Q: What are the target and the starting design?

A: The target is a response regulatory domain-containing protein from candidate-phyla bacteria: MSTNSGQRSRMTTSAQRIPHLADLRGYTILVLEDDPDTLELLRAILNACGARVLLADTTHHARGYLHTLRPDLVVSDLALPSEDGLAFVRWLRGHRDPDVARIPVVAVTAFYEDYPPTRATDFAAYFRKPIPIDGFCRTVADLLRERV

The design is a three-helix minibinder of 63 residues: MDVYAYLLWLMVYRLAQARSPEEARRVVRKVRKLYRKYGGDDDEEFERMVRLARRLARKYRRR

The two are predicted to dock like this:
């Protein structure tokens, strides 16, 4: 009896073949990050989970999106050049439209110790760079689905 | 999920934690094996991934 099963034809298409990440289909996420390499990494991760991603490299650009769009969640770096790291979040929380003012914000920063968790009322979650693989997408998904 | 995005993320995460050049080389070898396991066969793509991951890891280690 031949034993030629198991290995043949197991070459797979490479898309969608990696460990479980959260399902973010149907959501739009705004990413505010000045470093283009980090911005591209976050875009790739969130896109791979199925989200539509809006990219902003300044707070001015991020505010521009909110003029006509309403993302479901914001991922924001707190260490932006030439700006107070909380300036965008304060602007957002002061927004006239309460649906905009309440958009959850996930902070991502290399300088976690400068922005301790005691400021959690401004942010729904905090992550230190490098962003942990297992927790980030799951936390984002949980925040988006809290209405259950 | 895009295999490239996941492997880039994994490499950045592990390289930022590496404490020596040997540990960094071991990370790259392990990720290369995963790249091939998931069907990756483009050496130029992988080398671009390594260069980007080292750049990102350096940024994240500097506080």
């Amino acid at each position: 009896m031949s034993t030629n099963s198991g290995q043949r034809s197991r070459m797979t298409t490479s898309a969608q073949r990696i460990p479980h990440l959260a399902d973010l289909r149907g959501y739009t996420i705004l990413v505010l990050e000045d470093d283009p390499d980090t911005l591209e990494l976050l875009r790739a991760i969130l896109n791979a989970c199925g989200a539509r991603v809006l990219l902003a490299d300044t707070t001015h650009h991020a505010r521009g999106y909110l003029h006509t769009l309403r993302p479901d969640l914001v991922v924001s770096d707190l260490a932006l050049p030439s700006e107070d790291g909380l300036a965008f979040v304060r602007w957002l929380r002061g927004h006239r439209d309460p649906d905009v003012a309440r958009i959850p914000v996930v902070a991502v920063t290399a300088f976690y110790e400068d922005y301790p968790p005691t400021r959690a009322t401004d942010f729904a979650a905090y992550f230190r760079k490098p962003i942990p693989i297992d927790g980030f997408c799951r936390t984002v998904a949980d925040l988006l689905r809290e209405r259950v | 999920m895009d295999v490239y995005a996941y492997l880039l993320w994994l490499m950045v995460y592990r390289l930022a934690q590496a404490r020596s050049p040997e540990e960094a080389r071991r990370v790259v070898r392990k990720v290369r094996k995963l790249y091939r396991k998931y069907g990756g066969d483009d050496d130029e793509e992988f080398e671009r991934m390594v260069r980007l991951a080292r750049r990102l890891a350096r940024k994240y280690r500097r506080r």

Every structure and outcome here is computed, plausible but unverified by measurement.

Q: How does it sit?

A: On the binder's first helix, Y6 meets target I18, P19 and I133, while Y13 lies along target P130 to I133. Between them, W9 nestles among hydrophobic side chains and hydrogen-bonds to the backbone of target I131. On the third helix, R55 and K59 form salt bridges with target D37, and Y60 hydrogen-bonds to target T38.

Q: If Y6L, Y38L, R55H and K59R were the only differences, would binding stay the same?

A: No, it is predicted to fall sharply. Both binder tyrosines lay against target I18, and R55 and K59 paired with its acids. Losing rings and a positive charge may hurt, but the variant has no reliable pose to show which matters.

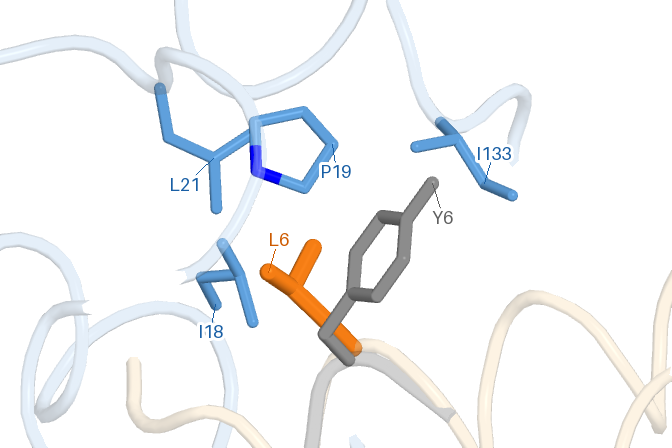
Y6L overlaid on the earlier pose near target I18, P19 and I133, with the old side chain gray, the new orange and target residues blue. Dashes in these pictures mark polar contacts in a single prediction; a bond that most other predictions lack is treated as absent in the text.

Q: Are L52F and Y60W a help, a hindrance or neither?

A: A predicted help, making this the current lead. Binder F52 still rests on target D37. W60 keeps the hydrogen bond to target T38 and, as the pose shifts, also reaches target L41 and I131. Larger rings probably cover this greasy surface better.

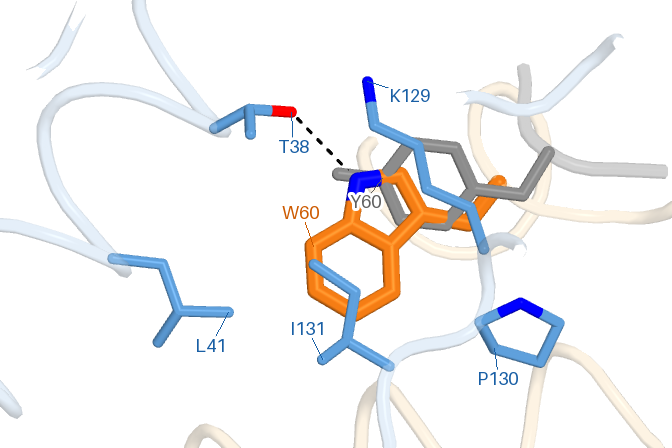
Y60W with target T38, L41, K129, P130 and I131.

Q: True or false: A5L, W9T, D41Y and D42K would favor binding.

A: False; they are predicted to disfavor it strongly, and no dependable pose emerges. Binder A5 sat against target A44 and I45, where leucine may not fit, and threonine cannot fill W9's space. Neither binder aspartate had a steady contact. The blame cannot be divided.

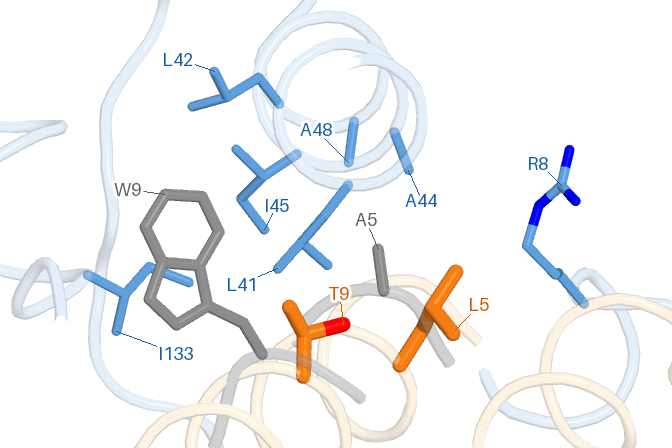
W9T and A5L overlaid on the earlier pose near target L41, A44, I45 and I133.

Q: What is the expected effect of V3I, L8A, V27A and L56I?

A: Enhanced binding is expected, and all four join the lead. Binder I3 keeps target I18, A8 only grazes target L41, and I56 holds target D37 and L41 but releases T38. Position 27 stays off the interface. Less contact does not readily explain the gain.

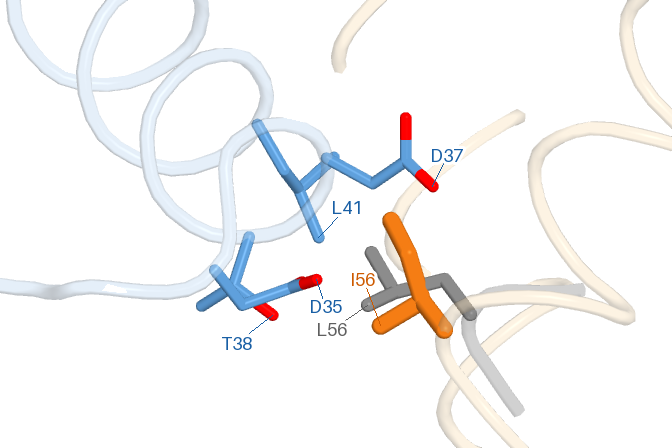
L56I with target D35, D37, T38 and L41.

Q: Are A8W and I56L bad news?

A: Yes, predicted binding drops steeply. Binder W8 reaches target E40 and L41, and L56 regains target T38, but binder F52 loses target L41. Since leucine served at 56 earlier, crowding by the tryptophan is the likelier cause.

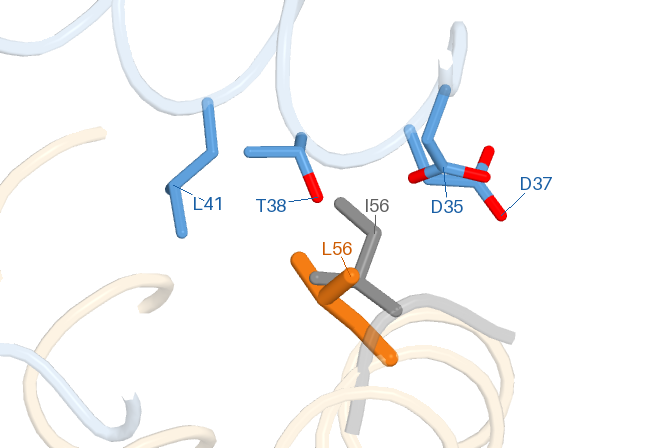
I56L with target D35, D37, T38 and L41.

Q: With Y6H, A8D and F52S, would binding match the current lead's?

A: No, it is modelled as far weaker. Binder H6 keeps target P19 but loses I133, and S52 gives up target D37 and L41. Binder D8 puts a charge near that same leucine. These polar side chains probably suit the hydrophobic surface poorly.

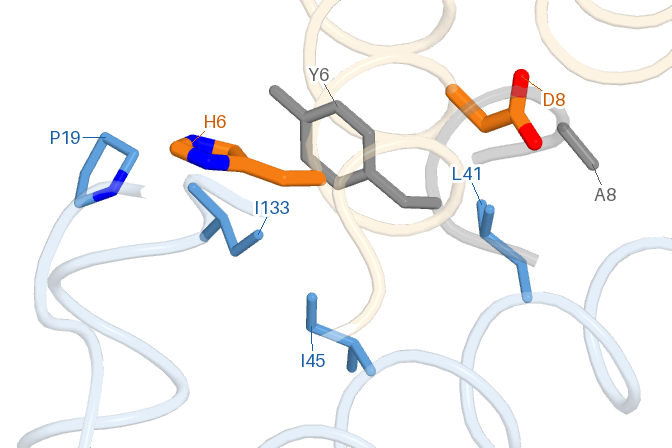
Y6H and A8D with target P19, L41, I45 and I133.

Q: What is the verdict on D2A, M11L and V12A?

A: A predicted help, so they carry forward. Binder D2 only brushed target A48, whereas A2 settles against target I18, which binder M1 leaves. Neither L11 nor A12 of the binder holds a contact. Removing a charge beside nonpolar residues may contribute.

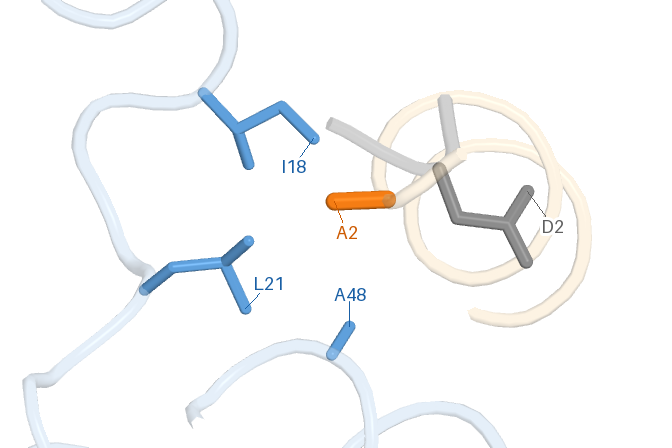
D2A with target I18, L21 and A48.

Q: True or false: A8G, Y13H and F52S would favor binding.

A: False; much weaker binding is predicted. Binder H13 keeps target P130 and P132 but loses I131, and S52 again loses its contacts. G8 still skims target L41, though glycine may loosen the binder's helix. F52S has now appeared in two steep declines, but never alone.

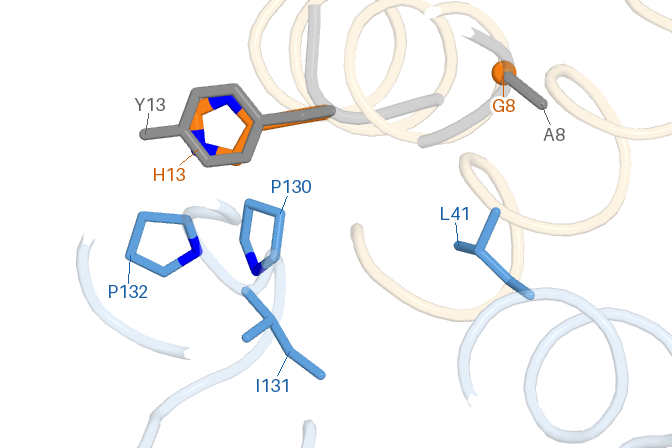
Y13H and A8G with target L41, P130, I131 and P132.

Q: What should M1S and V50A do?

A: They are expected to enhance binding, and the lead takes both. Neither old residue had a steady contact, and now binder S1 merely grazes target M11. The contacts leave this gain unexplained.

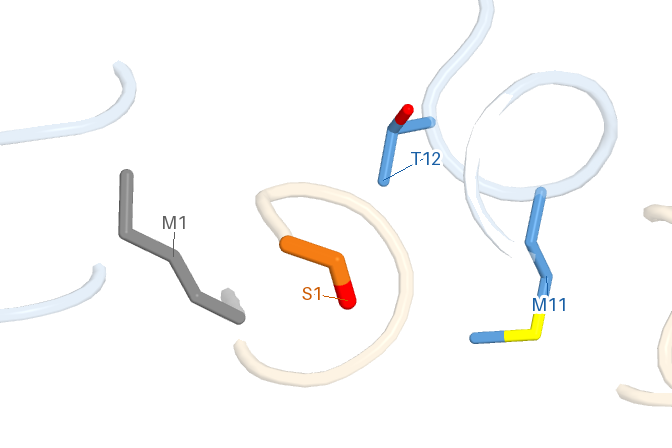
M1S with target M11 and T12.

Q: Do Y13V and I56G spell trouble?

A: Yes, serious trouble in the prediction, with no trustworthy pose. Binder Y13 covered target P130 to P132, and I56 covered target D37 and L41. Shrinking both probably removes support from two helices at once.

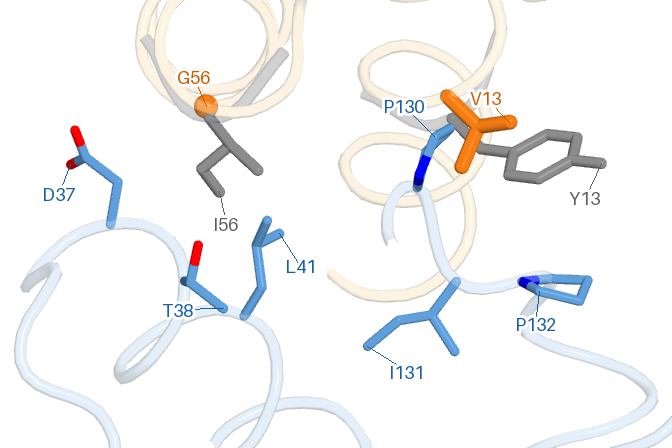
Y13V and I56G with target D37, L41 and P130 to P132.

Q: Would Y4N and E45K leave binding unchanged?

A: Yes, predicted binding is about the same, so the lead stands. Binder position 4 loses a faint touch on target M11, and position 45 loses target R8. Both contacts seem dispensable.

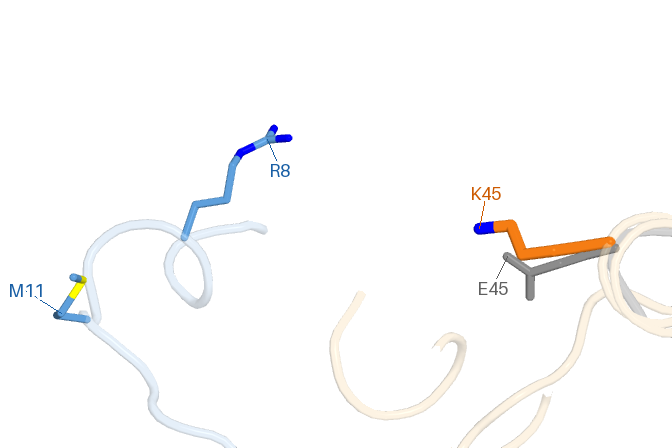
E45K with target R8 and M11.

Q: Do W9G and D41S help or hinder?

A: Neither, in the prediction, so they are not kept. Binder G9 loses the tryptophan's hydrogen bond and most of its hydrophobic packing, while position 41 stays clear of the target. The pose shifts and binder Y6 gains a hydrogen bond to target D134, which may partly compensate.

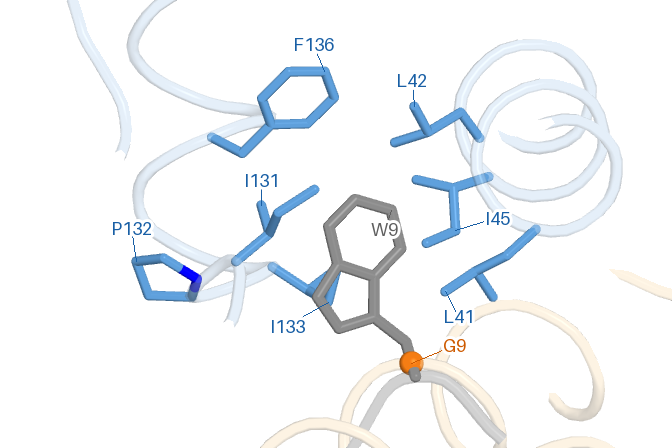
W9G with target L41, L42, I45, I131, I133 and F136.

Q: True or false: Q17V and D42N would favor binding.

A: False; predicted binding is essentially unaffected, and the lead remains. Binder Q17 rested on target P130, which the shorter valine only brushes. Position 42 has no steady contact either way.

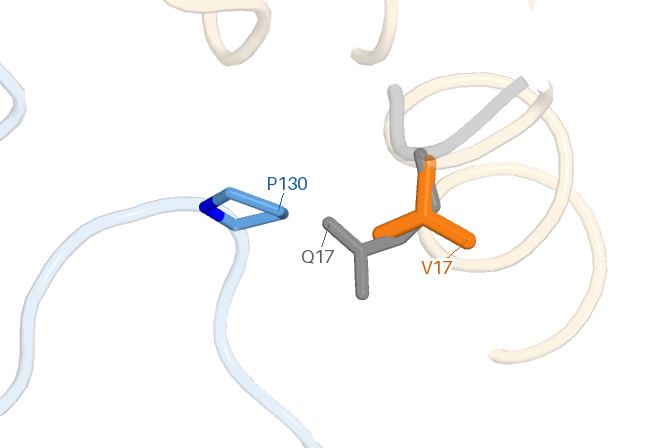
Q17V with target P130.

Q: What is expected from W9G with I56V?

A: Little effect on binding is expected, and neither is adopted. The tryptophan's packing goes again, and binder V56 keeps target D37 but loses L41. In the shifted pose, binder Y6 trades target P19 and I133 for L21. The contacts do not explain such tolerance.

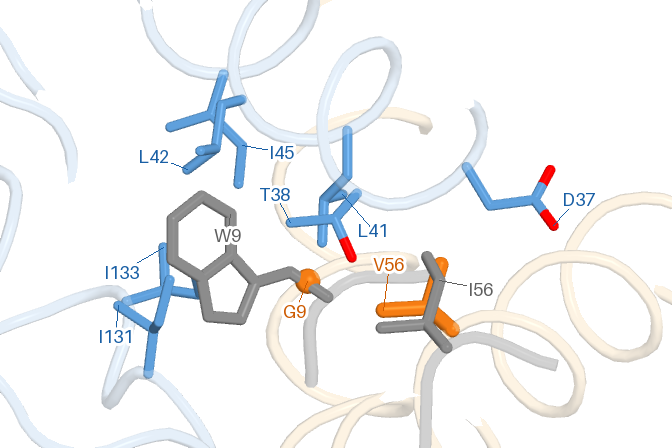
W9G and I56V with target D37, L41, I45, I131 and I133.

Q: Are Y35L, Y38W, E45D and R55K bad news?

A: Yes, predicted binding weakens. Binder W38 moves onto target S14, D45 loses target R8, and L35 remains off the interface. K55 keeps the salt bridge to target D37 but not arginine's packing. The pose shift also pulls binder Y6 off target I18, which may contribute.

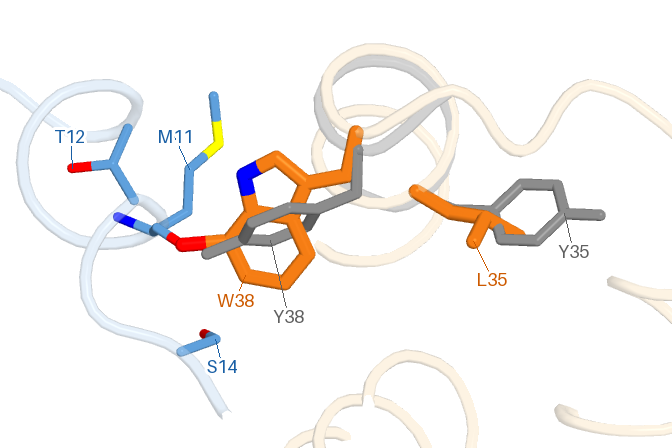
Y38W and Y35L near target M11, T12 and S14, with the old binder overlaid on the new pose.

Q: If only Y4L and Q17L changed, would binding stay the same?

A: No, it is predicted to increase, giving a new lead. Binder L4 drops a faint contact with target M11, while L17 rests on target P130 as glutamine did. Leucine may suit proline's nonpolar ring, with more reach than valine, though Y4L could share the credit.

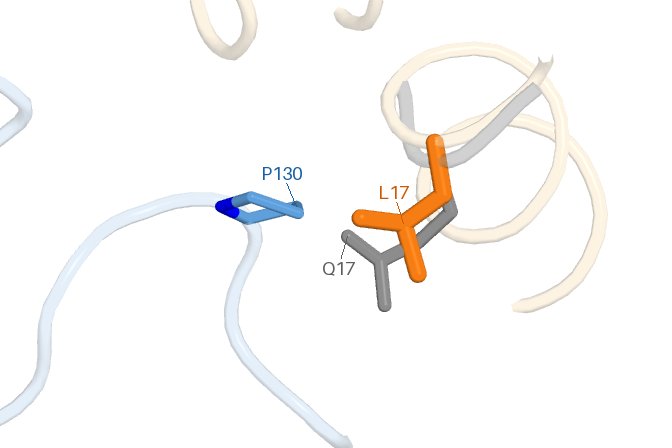
Q17L with target P130.

Q: What is the verdict on A2S and F52M?

A: Neither help nor hindrance is predicted, so the lead holds. Binder S2, like alanine, touches the target only lightly. M52 keeps target D37 and E40 but loses L41, suggesting that a long nonpolar chain can replace the ring.

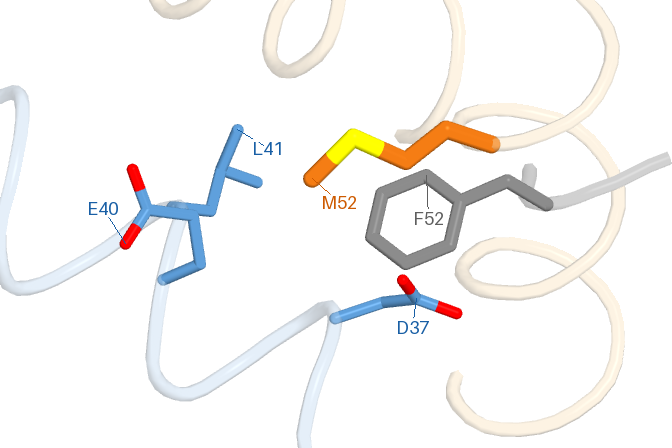
F52M with target D37, E40 and L41.

Q: True or false: A2G, Y13Q and L17V would favor binding.

A: False; they are predicted to disfavor it. Binder G2 slips off target I18, while V17 still meets target P130. Binder Q13 gains a hydrogen bond to the backbone of target I133 but loses P130, perhaps a poor exchange for a ring lying on prolines.

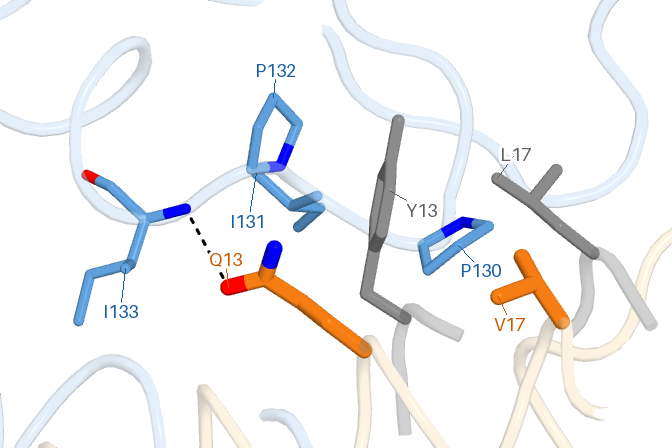
Y13Q and L17V with target P130, I131, P132 and I133.

Q: Which design is best overall?

A: The lead that gained Y4L and Q17L, with a confidently modelled interface and far better predicted binding than the start: SAILAYLAWLLAYRLALARSPEEARRAVRKVRKLYRKYGGDDDEEFERMARFARRIARKWRRR

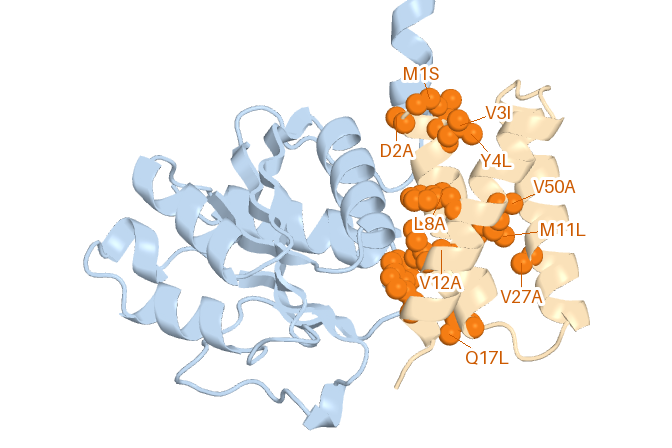
The final complex, with the target pale blue, the binder pale orange and side chains that differ from the start as orange spheres.

Q: What does this target want from a binder?

A: The predictions favor broad nonpolar cover with charged edges. That means binder Y6 against target I18, P19 and I133, Y13 and L17 over target P130, and W60 spanning target T38, L41 and I131. Binder positions 52 and 56 suit hydrophobic side chains beside target L41, while R55 and K59 complement target D37, and K59 also D35. Binder W9 fills the central hydrophobic patch, yet glycine is tolerated there with a shifted pose.

The predictions also favor alanine at binder position 8, and disfavor variants that put bulk or charge there, put serine at 52 or glycine at 56, or replace the tyrosine at 6 or 13. Because mutations always came in groups, each of these preferences is an inference.